A tyrosine on a short helix is the most distinctive residue of this site on an Apple domain-containing protein from Rotaria sp. Silwood2. Small and aliphatic side chains continue along the helix, with strands and both ends of the chain nearby. The binder is a 67-residue minibinder. Every structure and binding outcome described here is predicted by computation rather than measured.

Target sequence: MIMSSMIDVEFRCPNASCYPLAKISVSRLLYCQTACLAQERCRTINFHQSNNLCELFAEVPDNNDTILANTGTVLMTIIDGTRVPFD

Starting binder: MSKKFSKKFKKILSKELKKFIRKIIKDQLKEEGYSDKEIEKIVNKRSRRTIKETIRMIESGNMPPEI

Computed backbone of the complex, before any changes:
Amino acid sequence: MIMSSMIDVEFRCPNASCYPLAKISVSRLLYCQTACLAQERCRTINFHQSNNLCELFAEVPDNNDTILANTGTVLMTIIDGTRVPFD
Amino acid sequence: MSKKFSKKFKKILSKELKKFIRKIIKDQLKEEGYSDKEIEKIVNKRSRRTIKETIRMIESGNMPPEI
């Protein structure tokens, strides 16, 4: 299982129909990653280090308009084809 | 290739992750309208796989360093 990472950026939803699957408070990036792995629809996370906020999304960054600079935030995306099937 | 984590450490890590993972999956399934019986069956299956994926991710170094 592989996730790519980008540091000091955040994922921005490309349209109004996109919104976080969940917002949770976790103390470590690992728990934010684990929460995404636990949810079949999750593809992307934002982890905000300043306030321990973990945001989960069902969409992936697909162009520069979906990625915004944000110091202290880690964006991670599941690489397609590396996820173990749940069934 | 040497083992990165001991068997004892993996067992402890798995127990800590299990509670967190089960809560995440249960909360999502409740929002989707699954019954309690269905939830327990699905949670057990998904949590087992998620724990394996998480441990593999940590052992492979597929994580940014903590800041």
């Amino acid at each position: 299982m592989i996730m790519s990472s980008m540091i000091d950026v955040e994922f921005r939803c490309p349209n109004a129909s996109c919104y976080p699957l969940a917002k949770i408070s976790v103390s470590r990036l690992l728990y934010c990653q684990t929460a995404c792995l636990a949810q079949e629809r999750c593809r992307t996370i934002n982890f905000h280090q300043s306030n321990n906020l973990c945001e989960l999304f069902a969409e992936v960054p697909d162009n520069n308009d979906t990625i915004l600079a944000n110091t202290g935030t880690v964006l991670m995306t599941i690489i397609d084809g590396t996820r173990v099937p749940f069934d | 290739m040497s083992k990165k984590f001991s068997k004892k450490f993996k067992k402890i890590l798995s127990k800590e992750l299990k509670k967190f993972i089960r809560k995440i999956i249960k909360d999502q399934l409740k929002e989707e309208g699954y019954s309690d019986k269905e939830i327990e069956k699905i949670v057990n299956k998904r949590s087992r796989r998620t724990i394996k994926e998480t441990i593999r991710m940590i052992e492979s170094g597929n994580m940014p360093p903590e800041i």

The binder's second helix lies against target Tyr31, Thr34, Ala35 and Ala38. Its third helix meets target Leu37, Val84 and Phe86, and its tail reaches the target's N-terminus. All swaps are in the binder, and each variant is built on and compared with the reference, the best design so far.

## Variant 1

Glu16Gln/Glu53Lys alters a second-helix residue that grazes target Tyr31 and a third-helix residue that contacts target Val84 and hydrogen-bonds to its backbone. Predicted affinity is essentially unchanged, and the starting design remains the reference. Gln16 still grazes the tyrosine, while Lys53 loses the hydrogen bond and only brushes the target, suggesting that this bond is dispensable.

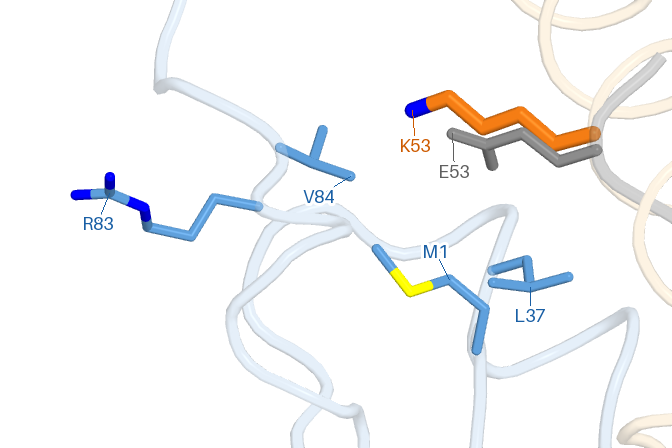
Glu53Lys near target Leu37, Arg83 and Val84, with the old side chain gray, the new one orange and target residues blue. Here and below, any dashes link polar atoms that lie close in one sampled model; the discussion ignores those that don't recur across predictions.

## Variant 2

Phe20Leu/Ile24Ala shrinks two second-helix side chains. Phe20 rests against target Val26, Tyr31, Thr34 and Ala35, and binder Ile24 against target Ala35 and Gln39. The pair is predicted to weaken binding greatly and is discarded. No reliable bound arrangement emerges. Removing so much nonpolar surface probably leaves this face poorly filled, though the two effects cannot be separated.

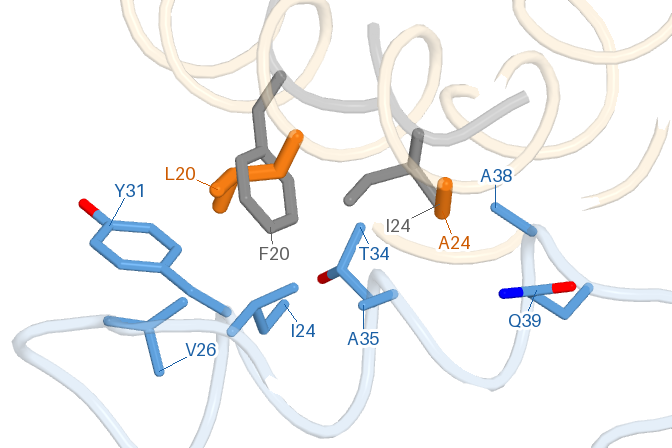
Phe20Leu/Ile24Ala beside target Val26, Tyr31, Thr34, Ala35 and Gln39.

## Variant 3

Glu53Phe/Met63Phe replaces the glutamate at target Val84 and a tail methionine lying on target Leu30 and Gln33. This variant is expected to be a weaker binder and is not kept. Both rings retain the old packing partners, but the hydrogen bond to target Val84 disappears. Variant 1 tolerates that loss, so a poor fit of one or both rigid rings seems more likely.

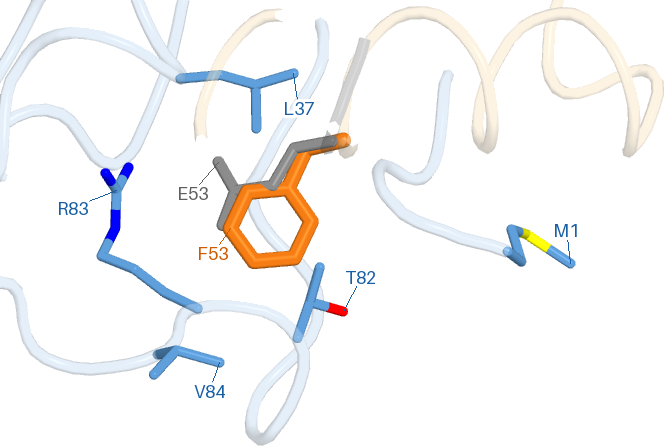
Glu53Phe near target Leu37, Thr82 and Val84.

## Variant 4

Phe20Leu/Lys45Asp/Ile58Leu changes the ring beside target Tyr31, a lysine skimming target Phe86 and Asp87, and an isoleucine on target Leu30. Predicted affinity falls sharply, and the reference stands. The complex cannot be modelled with confidence. Phe20Leu is shared with variant 2, which suggests that leucine cannot replace the broad aromatic face, although it is never tested alone.

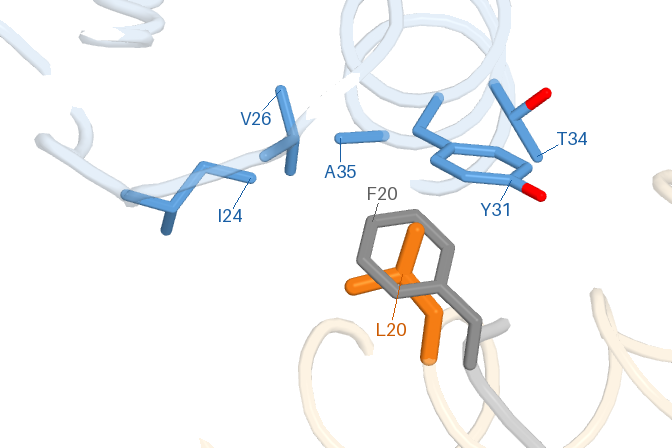
Phe20Leu among target Val26, Tyr31, Thr34 and Ala35.

## Variant 5

Arg49His/Glu53Lys alters the third helix where both residues contact target Val84. Arg49 also lies on target Phe86 and hydrogen-bonds to the backbone of target Pro85. Predicted binding stays about level, and neither swap is retained. His49 keeps only the valine contact. Lys53 meets target Leu37 and bonds to the backbone of target Thr82, but approaches the like charge of target Arg83. Gains and losses may cancel.

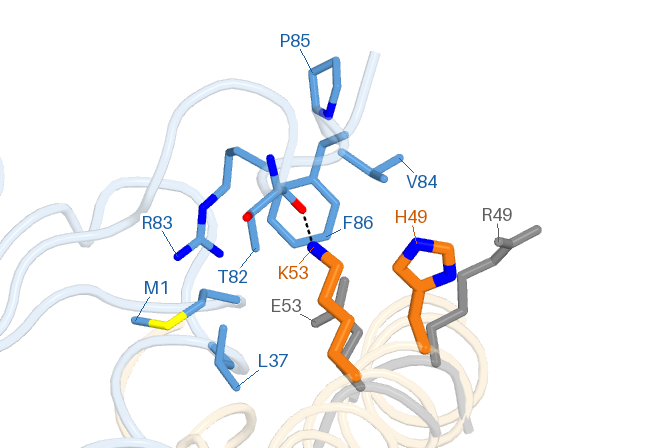
Arg49His/Glu53Lys beside target Leu37, Thr82, Arg83, Val84 and Phe86.

## Variant 6

Ile21Asn/Glu53Ile makes a nonpolar contact with target Thr34 polar and puts a hydrocarbon side chain in place of the glutamate at target Val84. The variant is predicted to bind about as tightly as the reference, which stays. Asn21 hydrogen-bonds to the threonine, and Ile53 shifts to target Ile2 and Leu37. Each position seems to exchange one workable interaction for another.

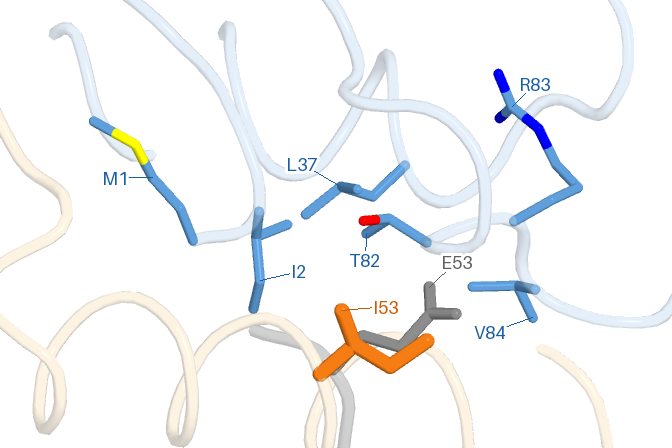
Glu53Ile near target Ile2, Leu37 and Val84.

## Variant 7

Glu66Asn/Ile67Val changes the end of the tail, where Glu66 forms a salt bridge with target Arg28 and Ile67 only skims target Gln49. Predicted affinity rises, and this variant becomes the reference. Asn66 has no persistent partner, whereas Val67 settles against target Leu29 and Val74. The new nonpolar packing may be worth more than an exposed salt bridge, though neither swap is isolated.

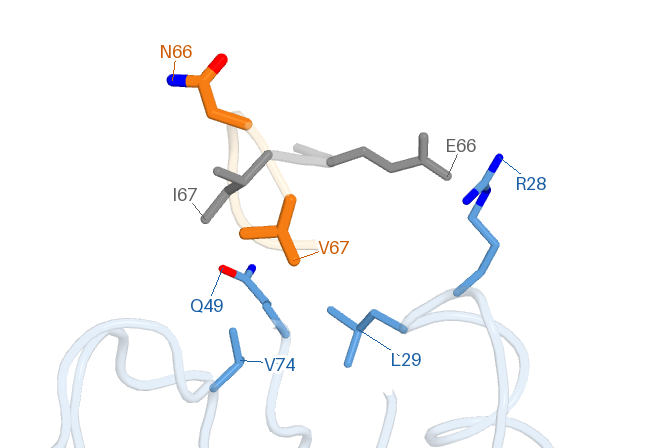
Glu66Asn/Ile67Val with target Arg28, Leu29, Gln49 and Val74.

## Variant 8

Gln28Phe/Ile58Val replaces a second-helix glutamine that hardly reaches target Gln39 and shortens the isoleucine on target Leu30. The pair is predicted to strengthen binding, and both swaps enter the reference. Phe28 lies against target Ala38, Gln39 and Leu56, while Val58 largely withdraws from its partner. Binder Arg56 also gains contacts with target Ile2 and the backbone of target Thr82. The ring is the likelier contributor, since it covers a mostly nonpolar patch that glutamine leaves open.

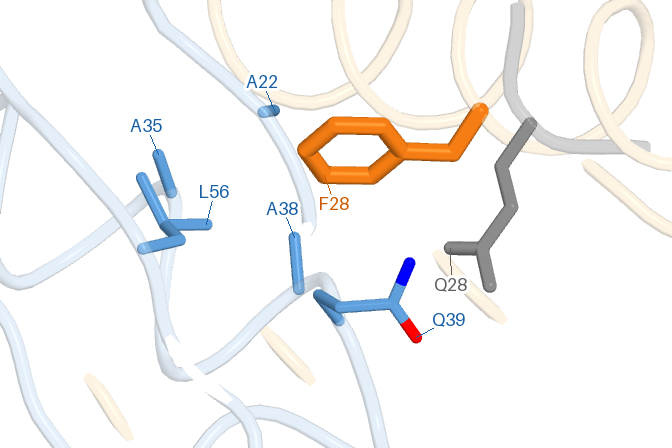
Gln28Phe beside target Ala22, Ala35, Ala38, Gln39 and Leu56.

## Variant 9

Ile51Val/Asn62Gln/Met63Thr involves one steady contact residue, Asn62, which lies on target Met1 and Met3 and hydrogen-bonds to the backbone of target Ile2 and Met3. Ile51 and Met63 have no lasting target contact in this reference. Predicted affinity is lower, and the swaps are dropped. Gln62 keeps the bond to target Met3 and Thr63 bonds to target Gln33, but binder Arg56 loses its new contacts. Val51 stays off the interface, and the contacts single out no cause.

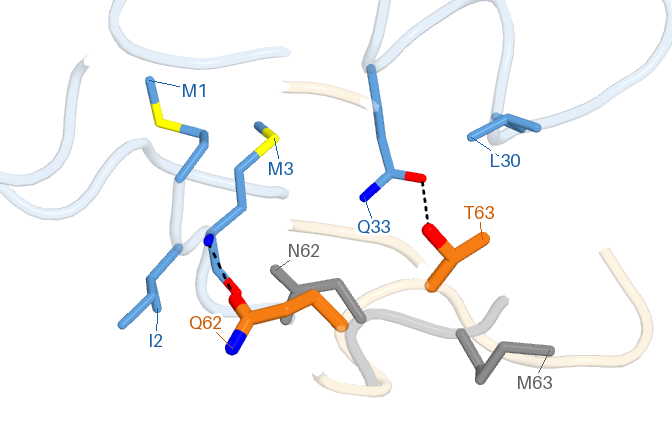
Asn62Gln/Met63Thr near target Met1, Ile2, Met3 and Gln33.

## Variant 10

Phe28Tyr/Pro64Met adds a hydroxyl to the ring on target Ala38, Gln39 and Leu56 and replaces a tail proline on target Leu29. The variant is predicted to bind more weakly and is set aside. Tyr28 hydrogen-bonds to the backbone of target Ala35 but leaves target Leu56, Met64 moves to target Ile7, and binder Glu53 loses its contacts. The hydroxyl may displace the ring from its patch, or the tail may suffer without proline's rigidity.

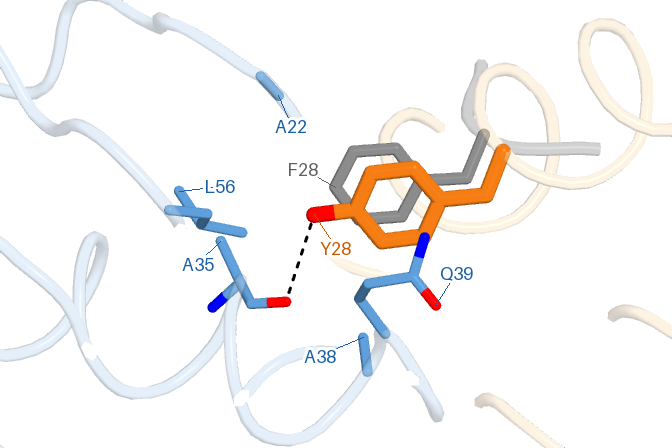
Phe28Tyr beside target Ala35, Ala38, Gln39 and Leu56.

## Variant 11

Asp27Lys/Asn62Gln/Met63Thr repeats the tail swaps of variant 9, near the target's N-terminus, and reverses a second-helix charge that has no steady partner. Predicted affinity barely moves, so the reference is unchanged. Gln62 packs along target Met1, Ile2 and Met3 and bonds to the last one's backbone, while Lys27 and Thr63 make only glancing contacts. The tail pair thus appears tolerable, which casts suspicion on Ile51Val in variant 9, perhaps through the binder's own packing.

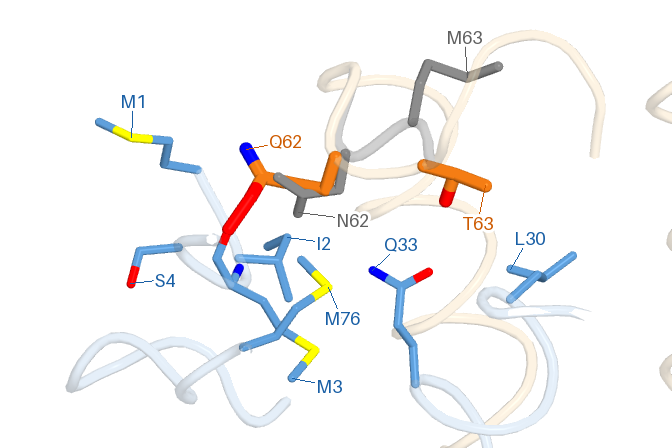
Asn62Gln/Met63Thr near target Met1, Ile2, Met3, Leu30 and Gln33.

## Variant 12

Met57Leu/Met63Thr replaces a third-helix methionine on target Ile2, Met3, Gln33 and Leu37, together with the unengaged tail methionine. The variant is expected to be a comparable binder and is not adopted. Leu57 keeps target Ile2 and Gln33, and Thr63 finds no stable partner. A shorter nonpolar side chain apparently suffices at position 57.

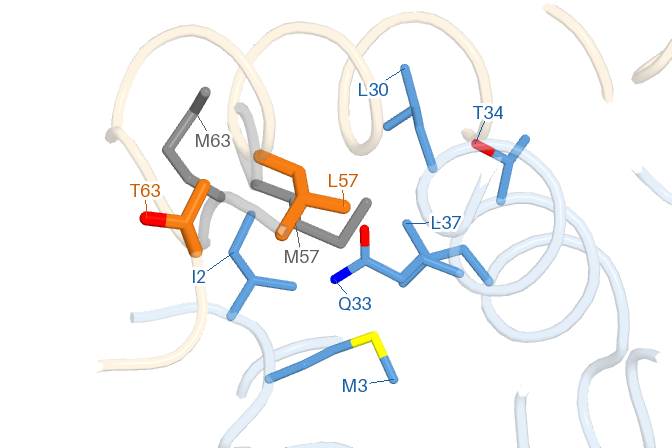
Met57Leu/Met63Thr with target Ile2, Met3, Gln33 and Leu37.

## Variant 13

Glu31Lys/Met63Thr reverses a second-helix charge that just brushes target Leu21 and again replaces the free tail methionine. No clear change in affinity is predicted, and the reference holds. Lys31 is as peripheral as the glutamate, and Thr63 remains unengaged. Binder Arg56 loses its contacts with target Ile2 and Thr82, so these are probably not essential.

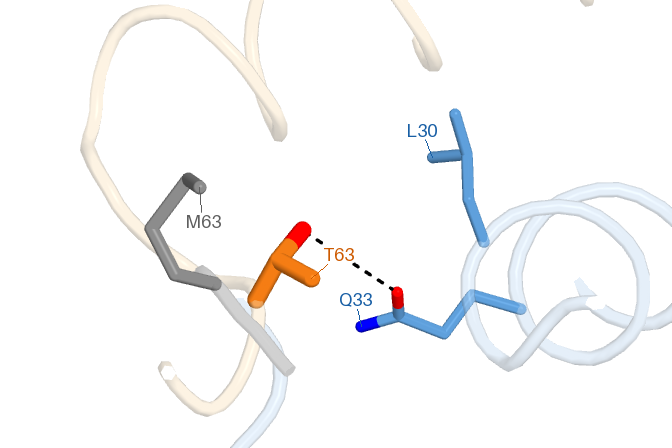
Met63Thr near target Leu30 and Gln33.

## Variant 14

Glu53Leu/Asn62Gln/Asn66His alters three hydrogen-bonding residues: Glu53 at target Leu37 and Val84, Asn62 at the target's N-terminus, and Asn66, which in this reference bonds to target Gln49. Predicted affinity is similar, and nothing is carried forward. Leu53 keeps only target Leu37, His66 merely grazes its partner, and Gln62 preserves the backbone bonds to target Ile2 and Met3. Glutamine's amide seems able to stand in for asparagine's.

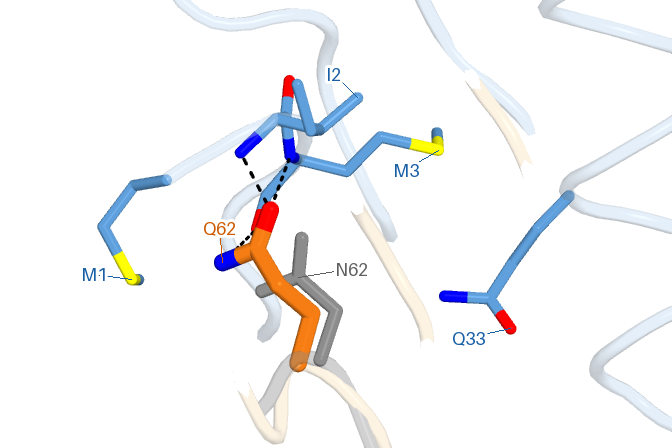
Asn62Gln beside target Met1, Ile2 and Met3.

## Variant 15

Lys45Tyr/Glu53Leu/Pro65Gly changes a lysine skimming target Asp87, the glutamate on target Leu37 and Val84, and a tail proline with no steady contact. The swaps are predicted to leave binding much as it was and are not kept. Tyr45 lies on target Phe86, Leu53 meets target Leu37 and Thr82, and Gly65 brushes target Leu29. Binder Arg46 loses target Phe86, so the tyrosine may simply replace an existing contact.

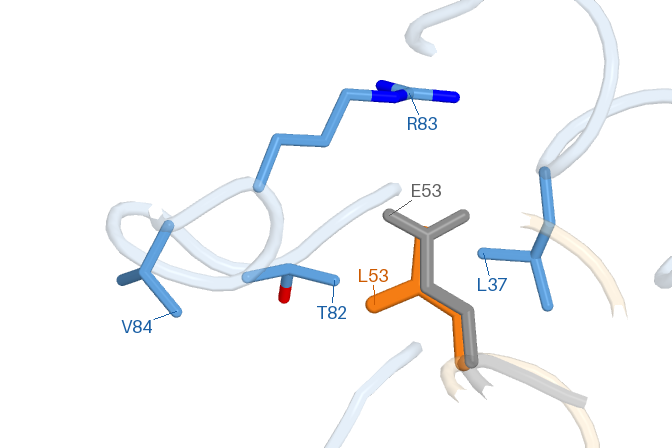
Glu53Leu among target Leu37, Thr82, Arg83 and Val84.

## Variant 16

Phe28Leu/Glu32Ala/Arg49Ser shortens the ring on target Ala38, Gln39 and Leu56, a glutamate grazing target Gln39, and the arginine on target Val84 and Phe86. The result is expected to be a much weaker binder and is rejected. Leu28 reaches only target Gln39, Ala32 has no lasting contact, and Ser49 keeps only target Phe86. As in variant 10, a decline accompanies loss of contact with target Leu56, which points toward the phenylalanine, though the other truncations may contribute.

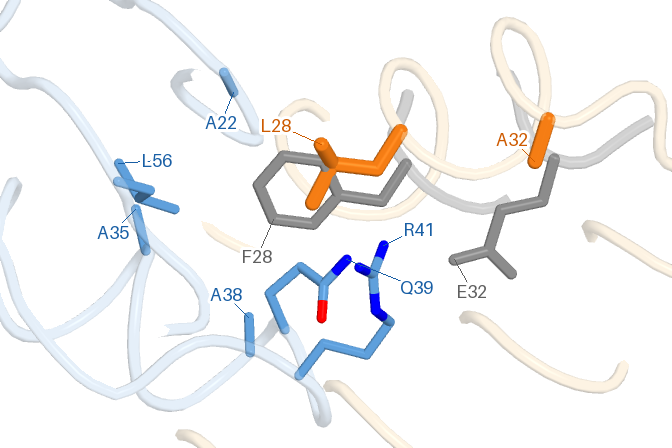
Phe28Leu/Glu32Ala near target Ala38, Gln39 and Leu56.

## Variant 17

Leu17Ala/Arg46Ala/Arg49His trims a second-helix leucine on target Tyr31 and Thr34 and replaces both arginines on target Phe86. Predicted affinity is far lower, and the reference is retained. No dependable binding mode is found. Arg49His is tolerated in variant 5, so the alanines are the likelier cause, perhaps by uncovering the target's tyrosine or leaving its phenylalanine with little support.

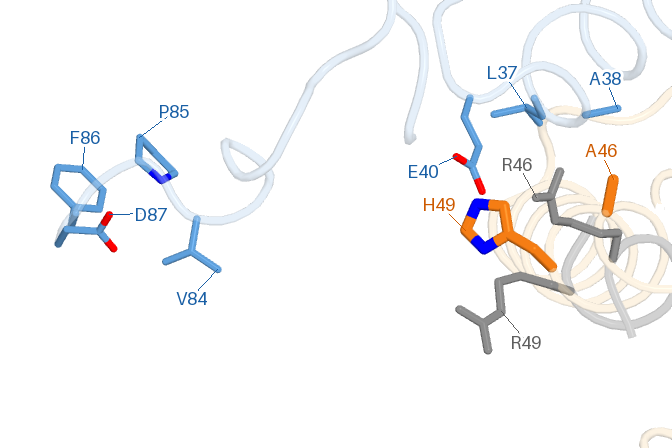
Arg46Ala/Arg49His near target Glu40, Val84, Pro85 and Phe86.

## Variant 18

Thr54Val/Met57Leu/Ser60Gln runs along the third helix. Thr54 lightly touches target Leu30, Thr34 and Leu37, Met57 lies on target Ile2, Met3, Gln33 and Leu37, and Ser60 skims target Met1 and Ile2. The variant is predicted to bind more tightly and becomes the reference. Val54 packs against target Thr34, and Leu57 keeps all but target Leu37. Gln60 hydrogen-bonds to the backbone of target Met1 and Ile2, while binder Asn62 loses its bond to the latter. Since Met57Leu brings no gain in variant 12, the nonpolar valine and the longer reach of glutamine are the more plausible sources.

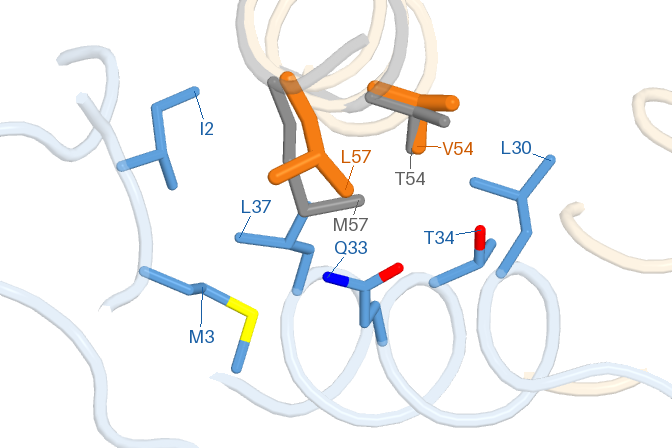
Thr54Val/Met57Leu beside target Ile2, Met3, Gln33, Thr34 and Leu37.

## The resulting design

Variant 18 is the best design overall, carrying Gln28Phe/Thr54Val/Met57Leu/Ile58Val/Ser60Gln/Glu66Asn/Ile67Val. Its predicted affinity is far higher than that of the starting binder, and its interface is modelled with confidence.

Final binder: MSKKFSKKFKKILSKELKKFIRKIIKDFLKEEGYSDKEIEKIVNKRSRRTIKEVIRLVEQGNMPPNV

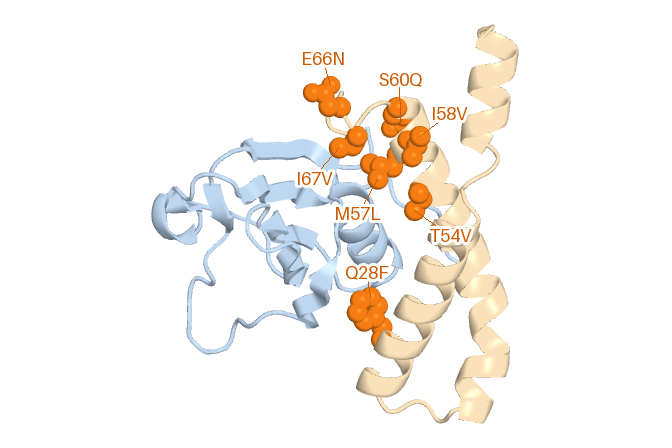
The final complex, with the target pale blue, the binder pale orange and side chains that differ from the start as orange spheres.

## What the target wants

The predictions favor broad nonpolar coverage of the target helix, though every inference comes from combined swaps. On the binder's second helix, they favor phenylalanine at position 20, against target Val26, Tyr31, Thr34 and Ala35, and at position 28, reaching target Ala22, Ala38 and Leu56. Binder Leu17, Ile24 and Ile25 supply aliphatic packing around these rings.

On the third helix, the models favor compact nonpolar residues at positions 54 and 57, near target Thr34 and Gln33, and a long amide at position 60 to bond with the target's N-terminal backbone. Binder Arg46 and Arg49 cover target Phe86, and Arg46 also forms a salt bridge with target Glu40. In the tail, the favored pairing is Asn66 with Val67, even at the cost of a salt bridge. Binder positions 27, 31, 53, 62 and 63 accept some substitution with little predicted effect.

The predictions disfavor designs that shrink either phenylalanine or cut binder Leu17 and Arg46 back to alanine. Phenylalanines at 53 and 63 together, Tyr28 with Met64, and possibly Val51 are also best avoided. An added hydrogen bond does not reliably raise predicted affinity, especially when nonpolar packing is lost with it.